User: Which surface of the target does this minibinder cover? The target is a ubiquitin-like domain-containing protein from Peronosporaceae.

Target sequence: MSEEVPPTTDATNGEDKKKAEAITIRVKDQSGEETFFKVKPNTKMDKIFSAYAQRKGVPAAALRFLLDGTRISGDQTPKMLELEDQDQIDCALEQVGGFRC

Starting binder sequence: SEAAKKMIAKILKSTAIIRMNLSTAMLQAIRERIKRAYKRAEEGEKEEAEKELKELKELKKEVKAIYRANLEIIAELERANQ

Structure prediction before any mutation:
């Protein structure tokens, strides 16, 4: 079964050529340890969360991820969240009864 | 006294938490305004929307810095209590 390559229609100007550039996202846990992910703007965050959870040896359901204090979901992308290179995401344990700050 | 120092640290931590929570709420509001500005650009108010977007993105950057600074204060106060 061959997948048809959708030609990435070349951007008709220079604005779209930056669309494919990867950015580095920093995931920081409660101990202060940072893990770096290089991802494209259209990558689902769930891919990052799953890779992070696997690296930490815990189920992804045991973790929650915060962007500037707001919980983010795996269905979102860096483009939707307007993430910039070197932006930090905080990772904390999923807790009954509230957030820890 | 040690009791007074402990009270002051607790107040400083509580104050930093309040500033963090306010920053989070401001960022949520800024993101909603950014979404509306993009929609306005699509609807034909492109020049006004682009000006607003530039201002909102700069404000977003400033508020994120405030959020991170207070998160760091909280972490430092928690470490100092070890």
């Amino acid at each position: 079964m061959s997948e048809e390559v959708p030609p990435t229609t070349d951007a008709t100007n220079g604005e779209d050529k930056k669309k494919a550039e990867a950015i580095t996202i920093r995931v920081k846990d409660q101990s202060g340890e940072e893990t770096f992910f290089k991802v494209k703007p259209n990558t689902k965050m769930d891919k990052i969360f799953s890779a992070y959870a696997q690296r930490k040896g815990v189920p992804a359901a045991a973790l929650r991820f915060l962007l500037d204090g707001t919980r983010i979901s795996g269905d979102q992308t860096p483009k939707m969240l307007e993430l910039e290179d070197q932006d930090q995401i905080d990772c904390a344990l999923e807790q009954v009864g509230g957030f820890r700050c | 006294s040690e009791a007074a120092k402990k009270m002051i640290a607790k107040i400083l931590k509580s104050t930093a938490i309040i500033r963090m929570n306010l920053s989070t709420a401001m960022l949520q509001a800024i993101r909603e305004r950014i979404k509306r500005a993009y929609k306005r650009a699509e609807e034909g108010e492109k020049e006004e929307a682009e000006k607003e977007l530039k201002e909102l993105k700069e404000l977003k950057k400033e508020v994120k810095a405030i959020y991170r600074a207070n998160l760091e204060i909280i972490a430092e106060l928690e470490r100092a209590n070890q």

Expert: It covers a patch centred on the target loop formed by Asp68, Gly69 and Thr70. From the binder's first helix, Thr24 hydrogen-bonds to the backbone of target Asp68, Leu27 rests against that aspartate, Arg31 forms a salt bridge with it, and Gln28 hydrogen-bonds to target Thr70. From the second helix, Lys64 pairs with target Asp68 and Asp87, Tyr67 lies against the loop and bonds to the backbone of target Gly69, and Glu78 pairs with target Arg100.

All structures and outcomes here come from computation, not measurement.

User: Taking the starting binder as the reference, what happens with glutamate in place of Lys60 and phenylalanine in place of Tyr67?

Expert: This mutant scores far below the reference. Lys60 only grazes target Glu82, but glutamate there could bring like charges together. Phenylalanine keeps the ring of Tyr67 without the hydroxyl that can bond to target Gly69. The mutant cannot be placed reliably on the target, so both explanations are inferences.

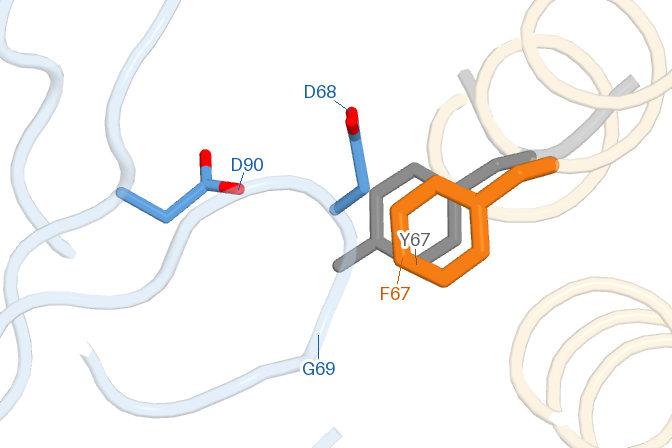
Phenylalanine in place of Tyr67, overlaid on the reference pose, with the old side chain gray, the new one orange, and target Asp68, Gly69 and Asp90 blue. Dashes in these pictures mark polar contacts in a single prediction; some don't hold up in repeat predictions, and the text doesn't count them.

User: What about tyrosine in place of Leu27 and valine in place of Ile74?

Expert: The pair is predicted to be strongly deleterious, and its binding position is uncertain. In the reference, Leu27 sits against target Asp68, while Ile74 makes no lasting contact. A bulky ring may crowd the loop, though this mutant alone cannot separate the mutations.

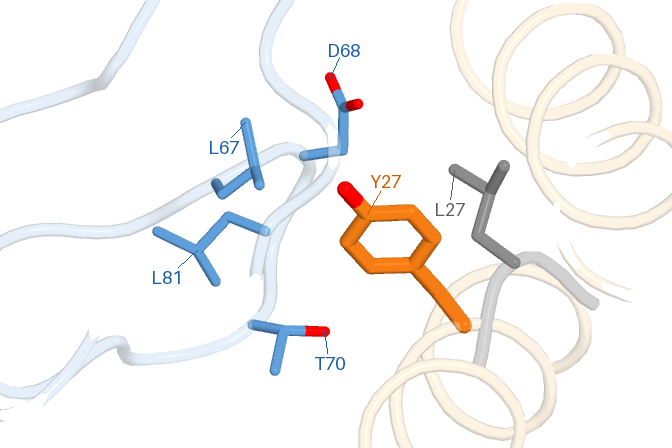
Tyrosine in place of Leu27, with target Leu67, Asp68, Thr70 and Leu81.

User: And valine in place of Ile74 by itself?

Expert: It scores above the reference and is carried forward. Neither side chain at this second-helix position touches the target consistently, so contacts do not explain the gain. The result does point to tyrosine at binder position 27 as the problem in the previous pair.

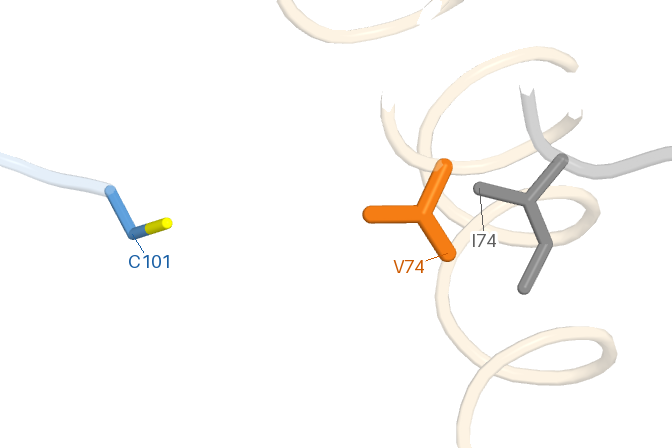
Valine in place of Ile74, with target Cys101.

User: How does the binder fare with isoleucine in place of Tyr67 and lysine in place of Arg68?

Expert: It is expected to be a much weaker binder. In the reference, binder Arg68 forms salt bridges with target Asp68 and Asp90 and leans on target Gln88. Lysine keeps the charge with less reach, while isoleucine lacks both the ring and the hydroxyl of Tyr67. Either could matter, and there is no dependable model of the complex.

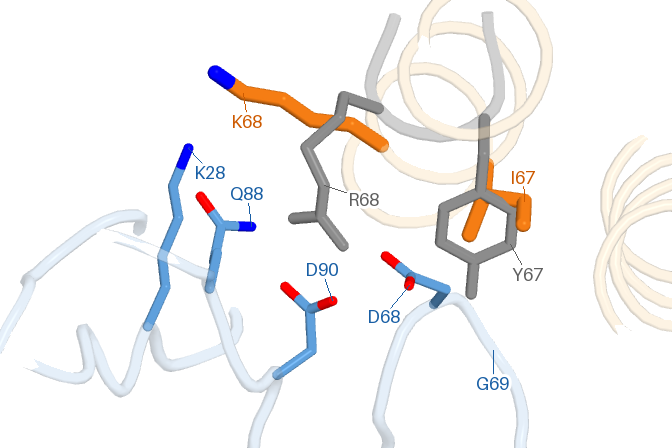
Isoleucine in place of Tyr67 and lysine in place of Arg68, with target Asp68, Gly69, Gln88 and Asp90.

User: Suppose it has glutamate in place of Arg31 and valine in place of Tyr67.

Expert: That is expected to reduce affinity sharply. Arg31 pairs with target Asp68, which glutamate would probably repel, and valine seems too small to cover the loop as tyrosine does. The new contacts are unknown because no clear binding arrangement emerges.

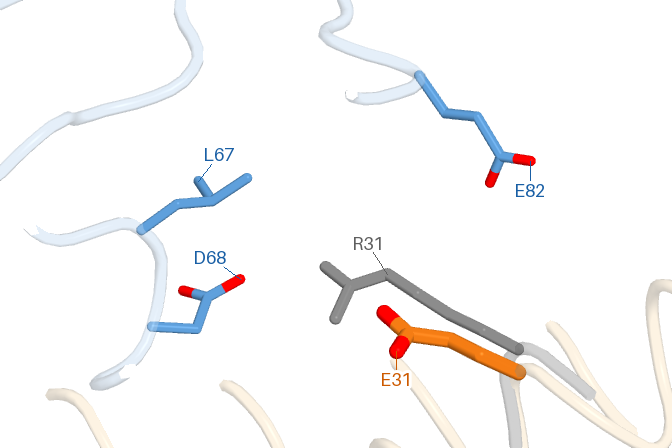
Glutamate in place of Arg31, overlaid on the reference pose, with target Leu67, Asp68 and Glu82.

User: What of leucine in place of Lys13, asparagine in place of Arg68 and glutamine in place of Arg79?

Expert: This mutant scores below the reference, and its placement is unresolved. Lys13 only brushes target Cys101, and Arg79 has no regular partner. Losing the salt bridges of binder Arg68 is a plausible cause, though all three mutations remove positive charge from a binder facing an acidic patch.

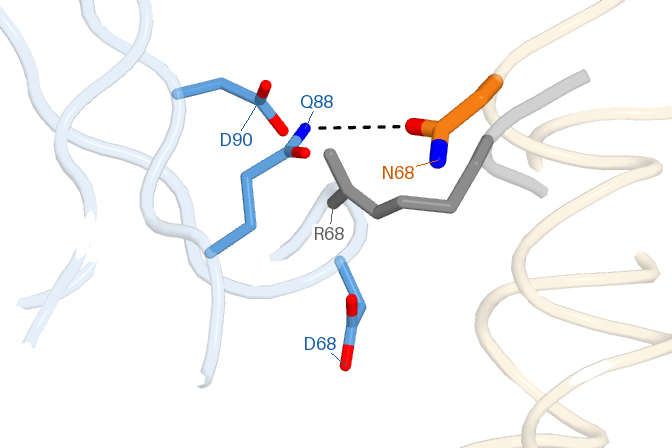
Asparagine in place of Arg68, with target Asp68, Gln88 and Asp90.

User: How about isoleucine in place of Thr24, glutamine in place of Tyr67 and lysine in place of Arg79?

Expert: Together they are predicted to be highly deleterious. Thr24 and Tyr67 both hydrogen-bond to the target loop's backbone, whereas Arg79 makes no stable contact. Isoleucine has no hydroxyl and glutamine no ring, so the fit to the loop may suffer, but the modelled complex is too uncertain to show it.

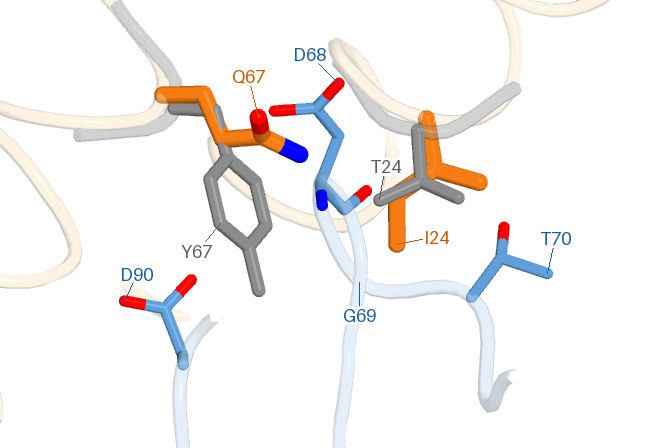
Isoleucine in place of Thr24 and glutamine in place of Tyr67, overlaid on the reference pose, with target Asp68, Gly69 and Thr70.

User: And leucine in place of Tyr67 with alanine in place of Arg79?

Expert: The mutant scores far below the reference and finds no convincing position on the target. Since Arg79 has no steady contact to lose, the likelier explanation is that leucine's hydrophobic bulk cannot replace tyrosine's flat ring and hydrogen bond.

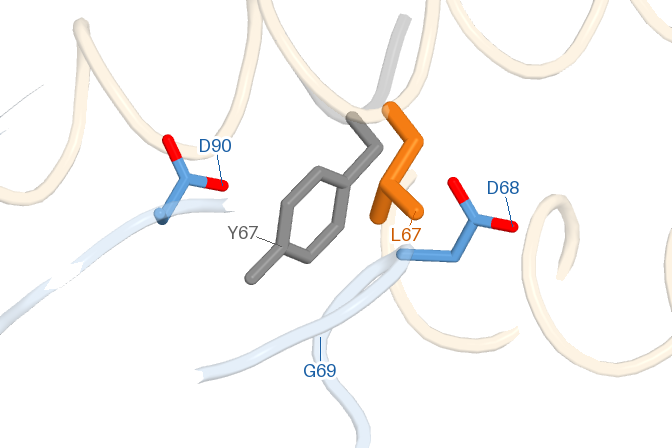
Leucine in place of Tyr67, with target Asp68, Gly69 and Asp90.

User: What comes of glutamate in place of Gln28 and lysine in place of Ile34?

Expert: These first-helix mutations are expected to enhance affinity, and both enter the reference. Ile34 has no consistent contact, but Lys34 forms a salt bridge with target Glu82. Binder position 28 loses its faint contact with target Thr70. Elsewhere, binder Lys60 pairs with target Glu82 and binder Glu72 with target Lys28, while binder Arg31 lets go of target Asp68. Charge pairing around Glu82 may account for the gain, although neither mutation is tested alone.

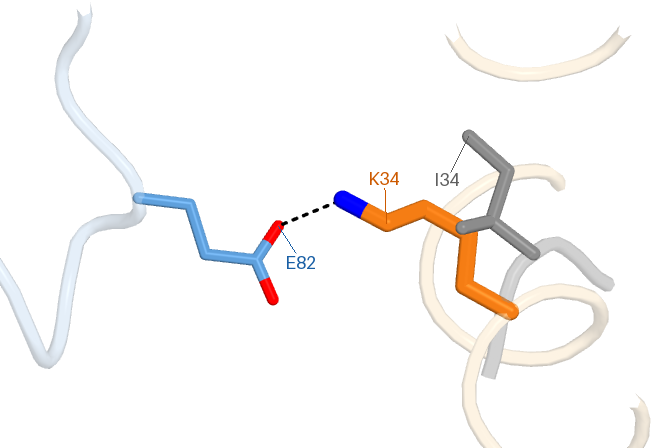
Lysine in place of Ile34, with target Glu82.

User: What happens with isoleucine in place of Thr24 and phenylalanine in place of Tyr67?

Expert: A much weaker binder is expected. Each mutation removes a hydroxyl, presumably costing the hydrogen bonds to the backbone of target Asp68 and Gly69. No trustworthy structure is available to confirm that.

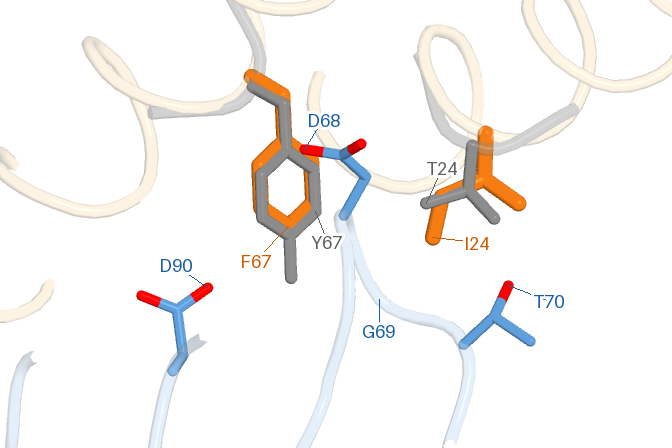
Phenylalanine in place of Tyr67 and isoleucine in place of Thr24, overlaid on the reference pose, with target Asp68, Gly69 and Thr70.

User: And arginine in place of Leu27 with glutamine in place of Arg68?

Expert: This scores far below the reference, with no settled binding position. Binder Arg68 only skims target Gln88 in this reference, while Leu27 still rests on target Asp68. Arginine might seem a natural partner for an aspartate, but position 27 may need leucine's compact shape more than a charge. The glutamine could also contribute.

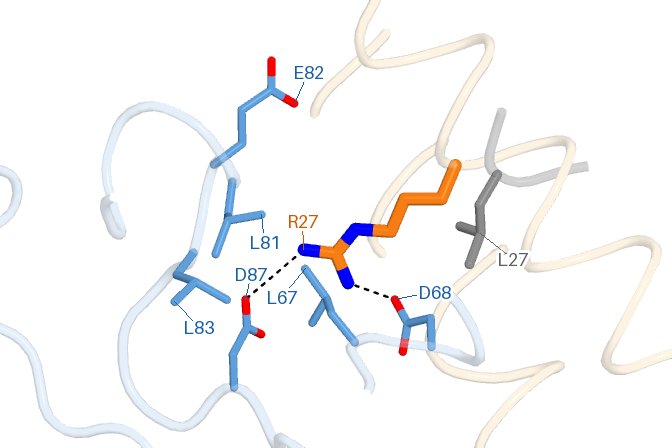
Arginine in place of Leu27, with target Leu67, Asp68, Leu81 and Asp87.

User: What about proline in place of Arg31 and arginine in place of Lys61?

Expert: The pair is predicted to be neutral, so the reference stays. Arg31 now only grazes target Met80, Leu81 and Glu82, and proline makes no lasting contact. Neither residue at binder position 61 engages the target, and binder Glu28 gains a hydrogen bond to target Thr70. Proline usually strains a helix, yet no net cost appears here.

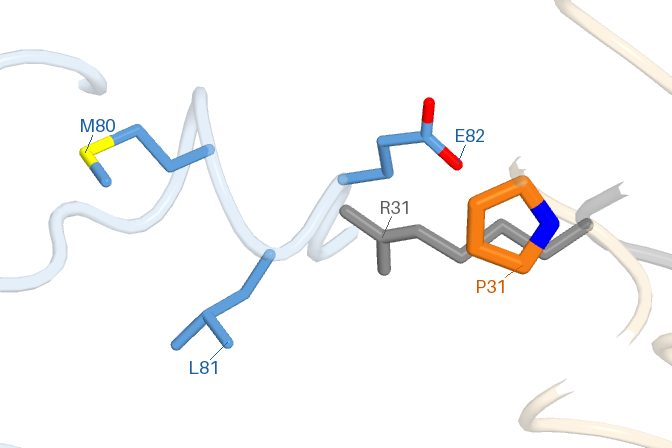
Proline in place of Arg31, with target Met80, Leu81 and Glu82.

User: How do isoleucine in place of Lys34, tyrosine in place of Arg68 and lysine in place of Leu71 fare?

Expert: They are predicted to be beneficial, and this mutant becomes the reference. Where arginine skims target Gln88, binder Tyr68 lies against it and hydrogen-bonds to target Asp68. Lys71 turns leucine's nonpolar contact with target Asp90 into a salt bridge, a natural match for that acidic strand residue. The restored Ile34 touches target Glu82 without lysine's charge pairing.

Binder Thr24 and Glu28 also gain contacts with target Thr70, and Arg31 regains target Asp68, while the salt bridges of binder Lys60 and Glu72 disappear. No single mutation can take the credit.

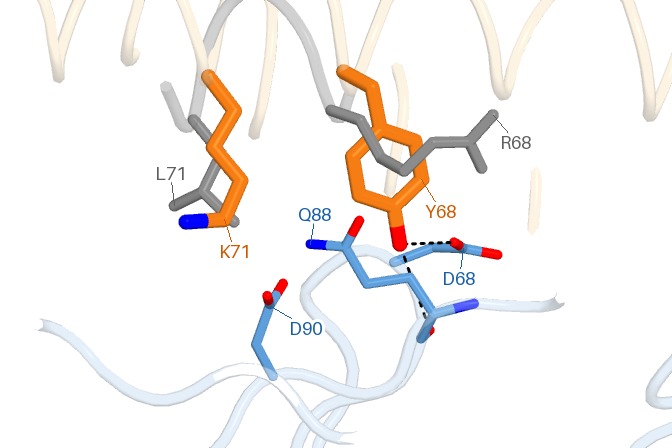
Tyrosine in place of Arg68 and lysine in place of Leu71, with target Asp68, Gln88 and Asp90.

User: What does leucine in place of Ile34 do?

Expert: It is expected to reduce affinity. Both isomers rest against target Glu82, so the contacts leave the difference unexplained.

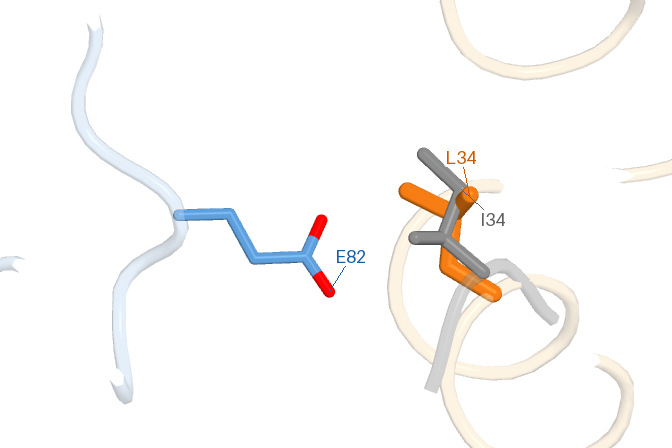
Leucine in place of Ile34, with target Glu82.

User: And isoleucine in place of Thr24 alone?

Expert: That scores far below the reference. Isoleucine still touches target Gly69 but loses threonine's hydrogen bond to the backbone of target Asp68 and its contact with target Thr70. Extra packing of binder Tyr68 against target Asp68 does not compensate. With the mutation isolated, the small hydroxyl-bearing side chain looks important for fitting this loop.

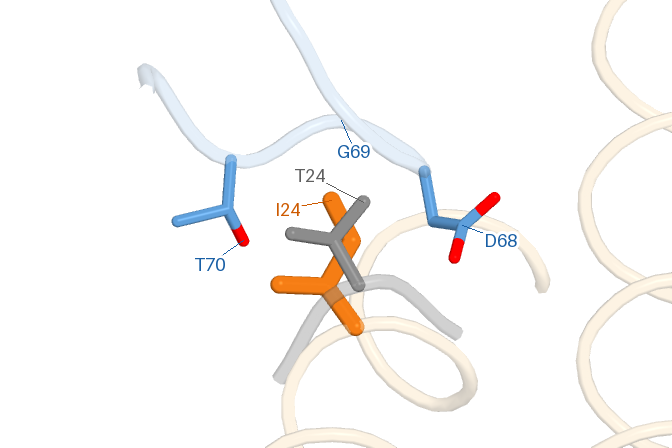
Isoleucine in place of Thr24, with target Asp68, Gly69 and Thr70.

User: What about glutamine in place of Tyr67 and arginine in place of Tyr68?

Expert: The prediction is strongly deleterious, and the mutant's contacts cannot be assigned. In the reference, these tyrosines cover target Asp68, Gly69 and Gln88. Earlier references accommodate arginine at binder position 68, which casts more suspicion on the glutamine without isolating it.

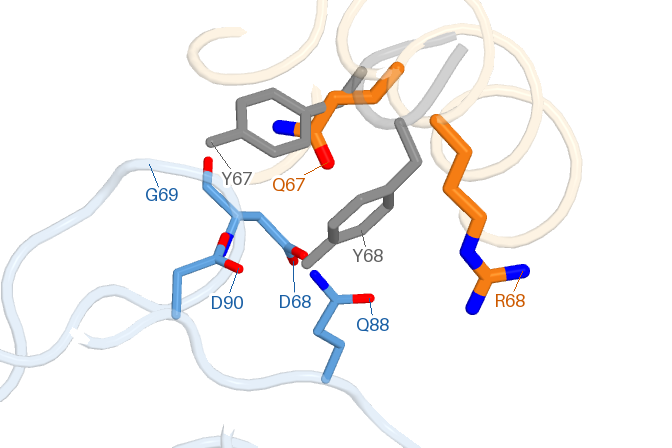
Glutamine in place of Tyr67 and arginine in place of Tyr68, overlaid on the reference pose, with target Asp68, Gly69 and Gln88.

User: How does the binder respond to lysine in place of Tyr38 and glycine in place of Ala69?

Expert: It is expected to be a stronger binder, and both mutations are kept. Tyr38, on the first helix, only brushes target Glu82, whereas lysine forms a salt bridge with it. Binder position 69 has no steady contact before or after. The new charge pair is the likelier cause, though glycine may play a part.

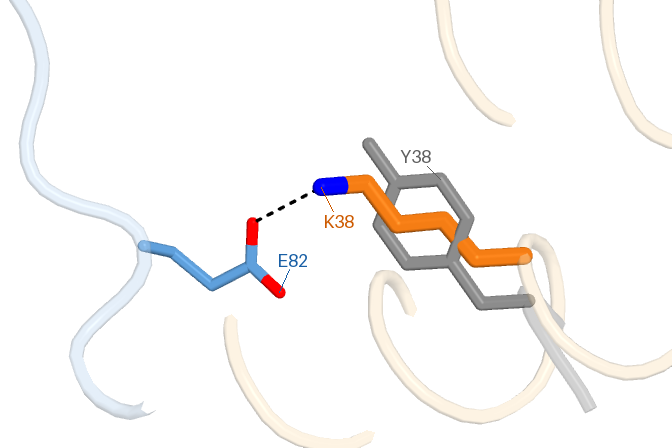
Lysine in place of Tyr38, with target Glu82.

User: And arginine in place of Lys38 with phenylalanine in place of Tyr67?

Expert: This mutant scores far below the reference and has no reliable placement. Arginine could in principle preserve the salt bridge to target Glu82, but phenylalanine's side chain cannot hydrogen-bond to target Gly69. The missing hydroxyl is therefore the main suspect.

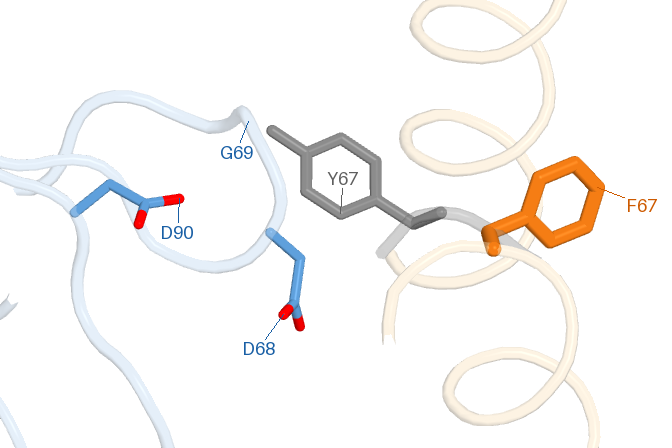
Phenylalanine in place of Tyr67, overlaid on the reference pose, with target Asp68, Gly69 and Asp90.

User: Which design comes out best, and what does this target want from a binder?

Expert: The best is the reference that gains Lys38 and Gly69, and it scores far above the start, with a confidently predicted interface. It also carries Glu28, Tyr68, Lys71 and Val74.

Final binder sequence: SEAAKKMIAKILKSTAIIRMNLSTAMLEAIRERIKRAKKRAEEGEKEEAEKELKELKELKKEVKAIYYGNKEIVAELERANQ

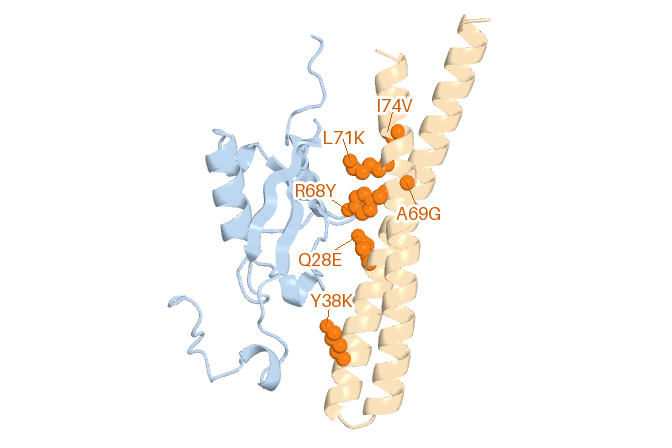
The whole final complex, with the target pale blue, the binder pale orange and the side chains that differ from the start as orange spheres.

The predictions favor hydroxyl-bearing side chains against the target loop's backbone: binder Thr24 at target Asp68 and binder Tyr67 at target Gly69, with Leu27 packed alongside. The evidence for Thr24 is direct. Tyr67 is never changed alone, but every mutant lacking it scores far lower.

Around that core, they favor positive charges facing the target's acids: binder Arg31 with Asp68, Lys64 with Asp68 and Asp87, Lys38 with Glu82, Lys60 with Glu84, and Lys71 with Asp90. Hydrogen bonds complete the interface, from binder Tyr68 to target Asp68 and Gln88, Glu28 to target Thr70, and Lys35 to the backbone of target Met80.

The predictions argue against replacing binder Thr24 or Tyr67, putting tyrosine or arginine at position 27, or choosing leucine over isoleucine at position 34. Even on this acidic surface, added positive charge appears useful only where the close fit to the loop is preserved.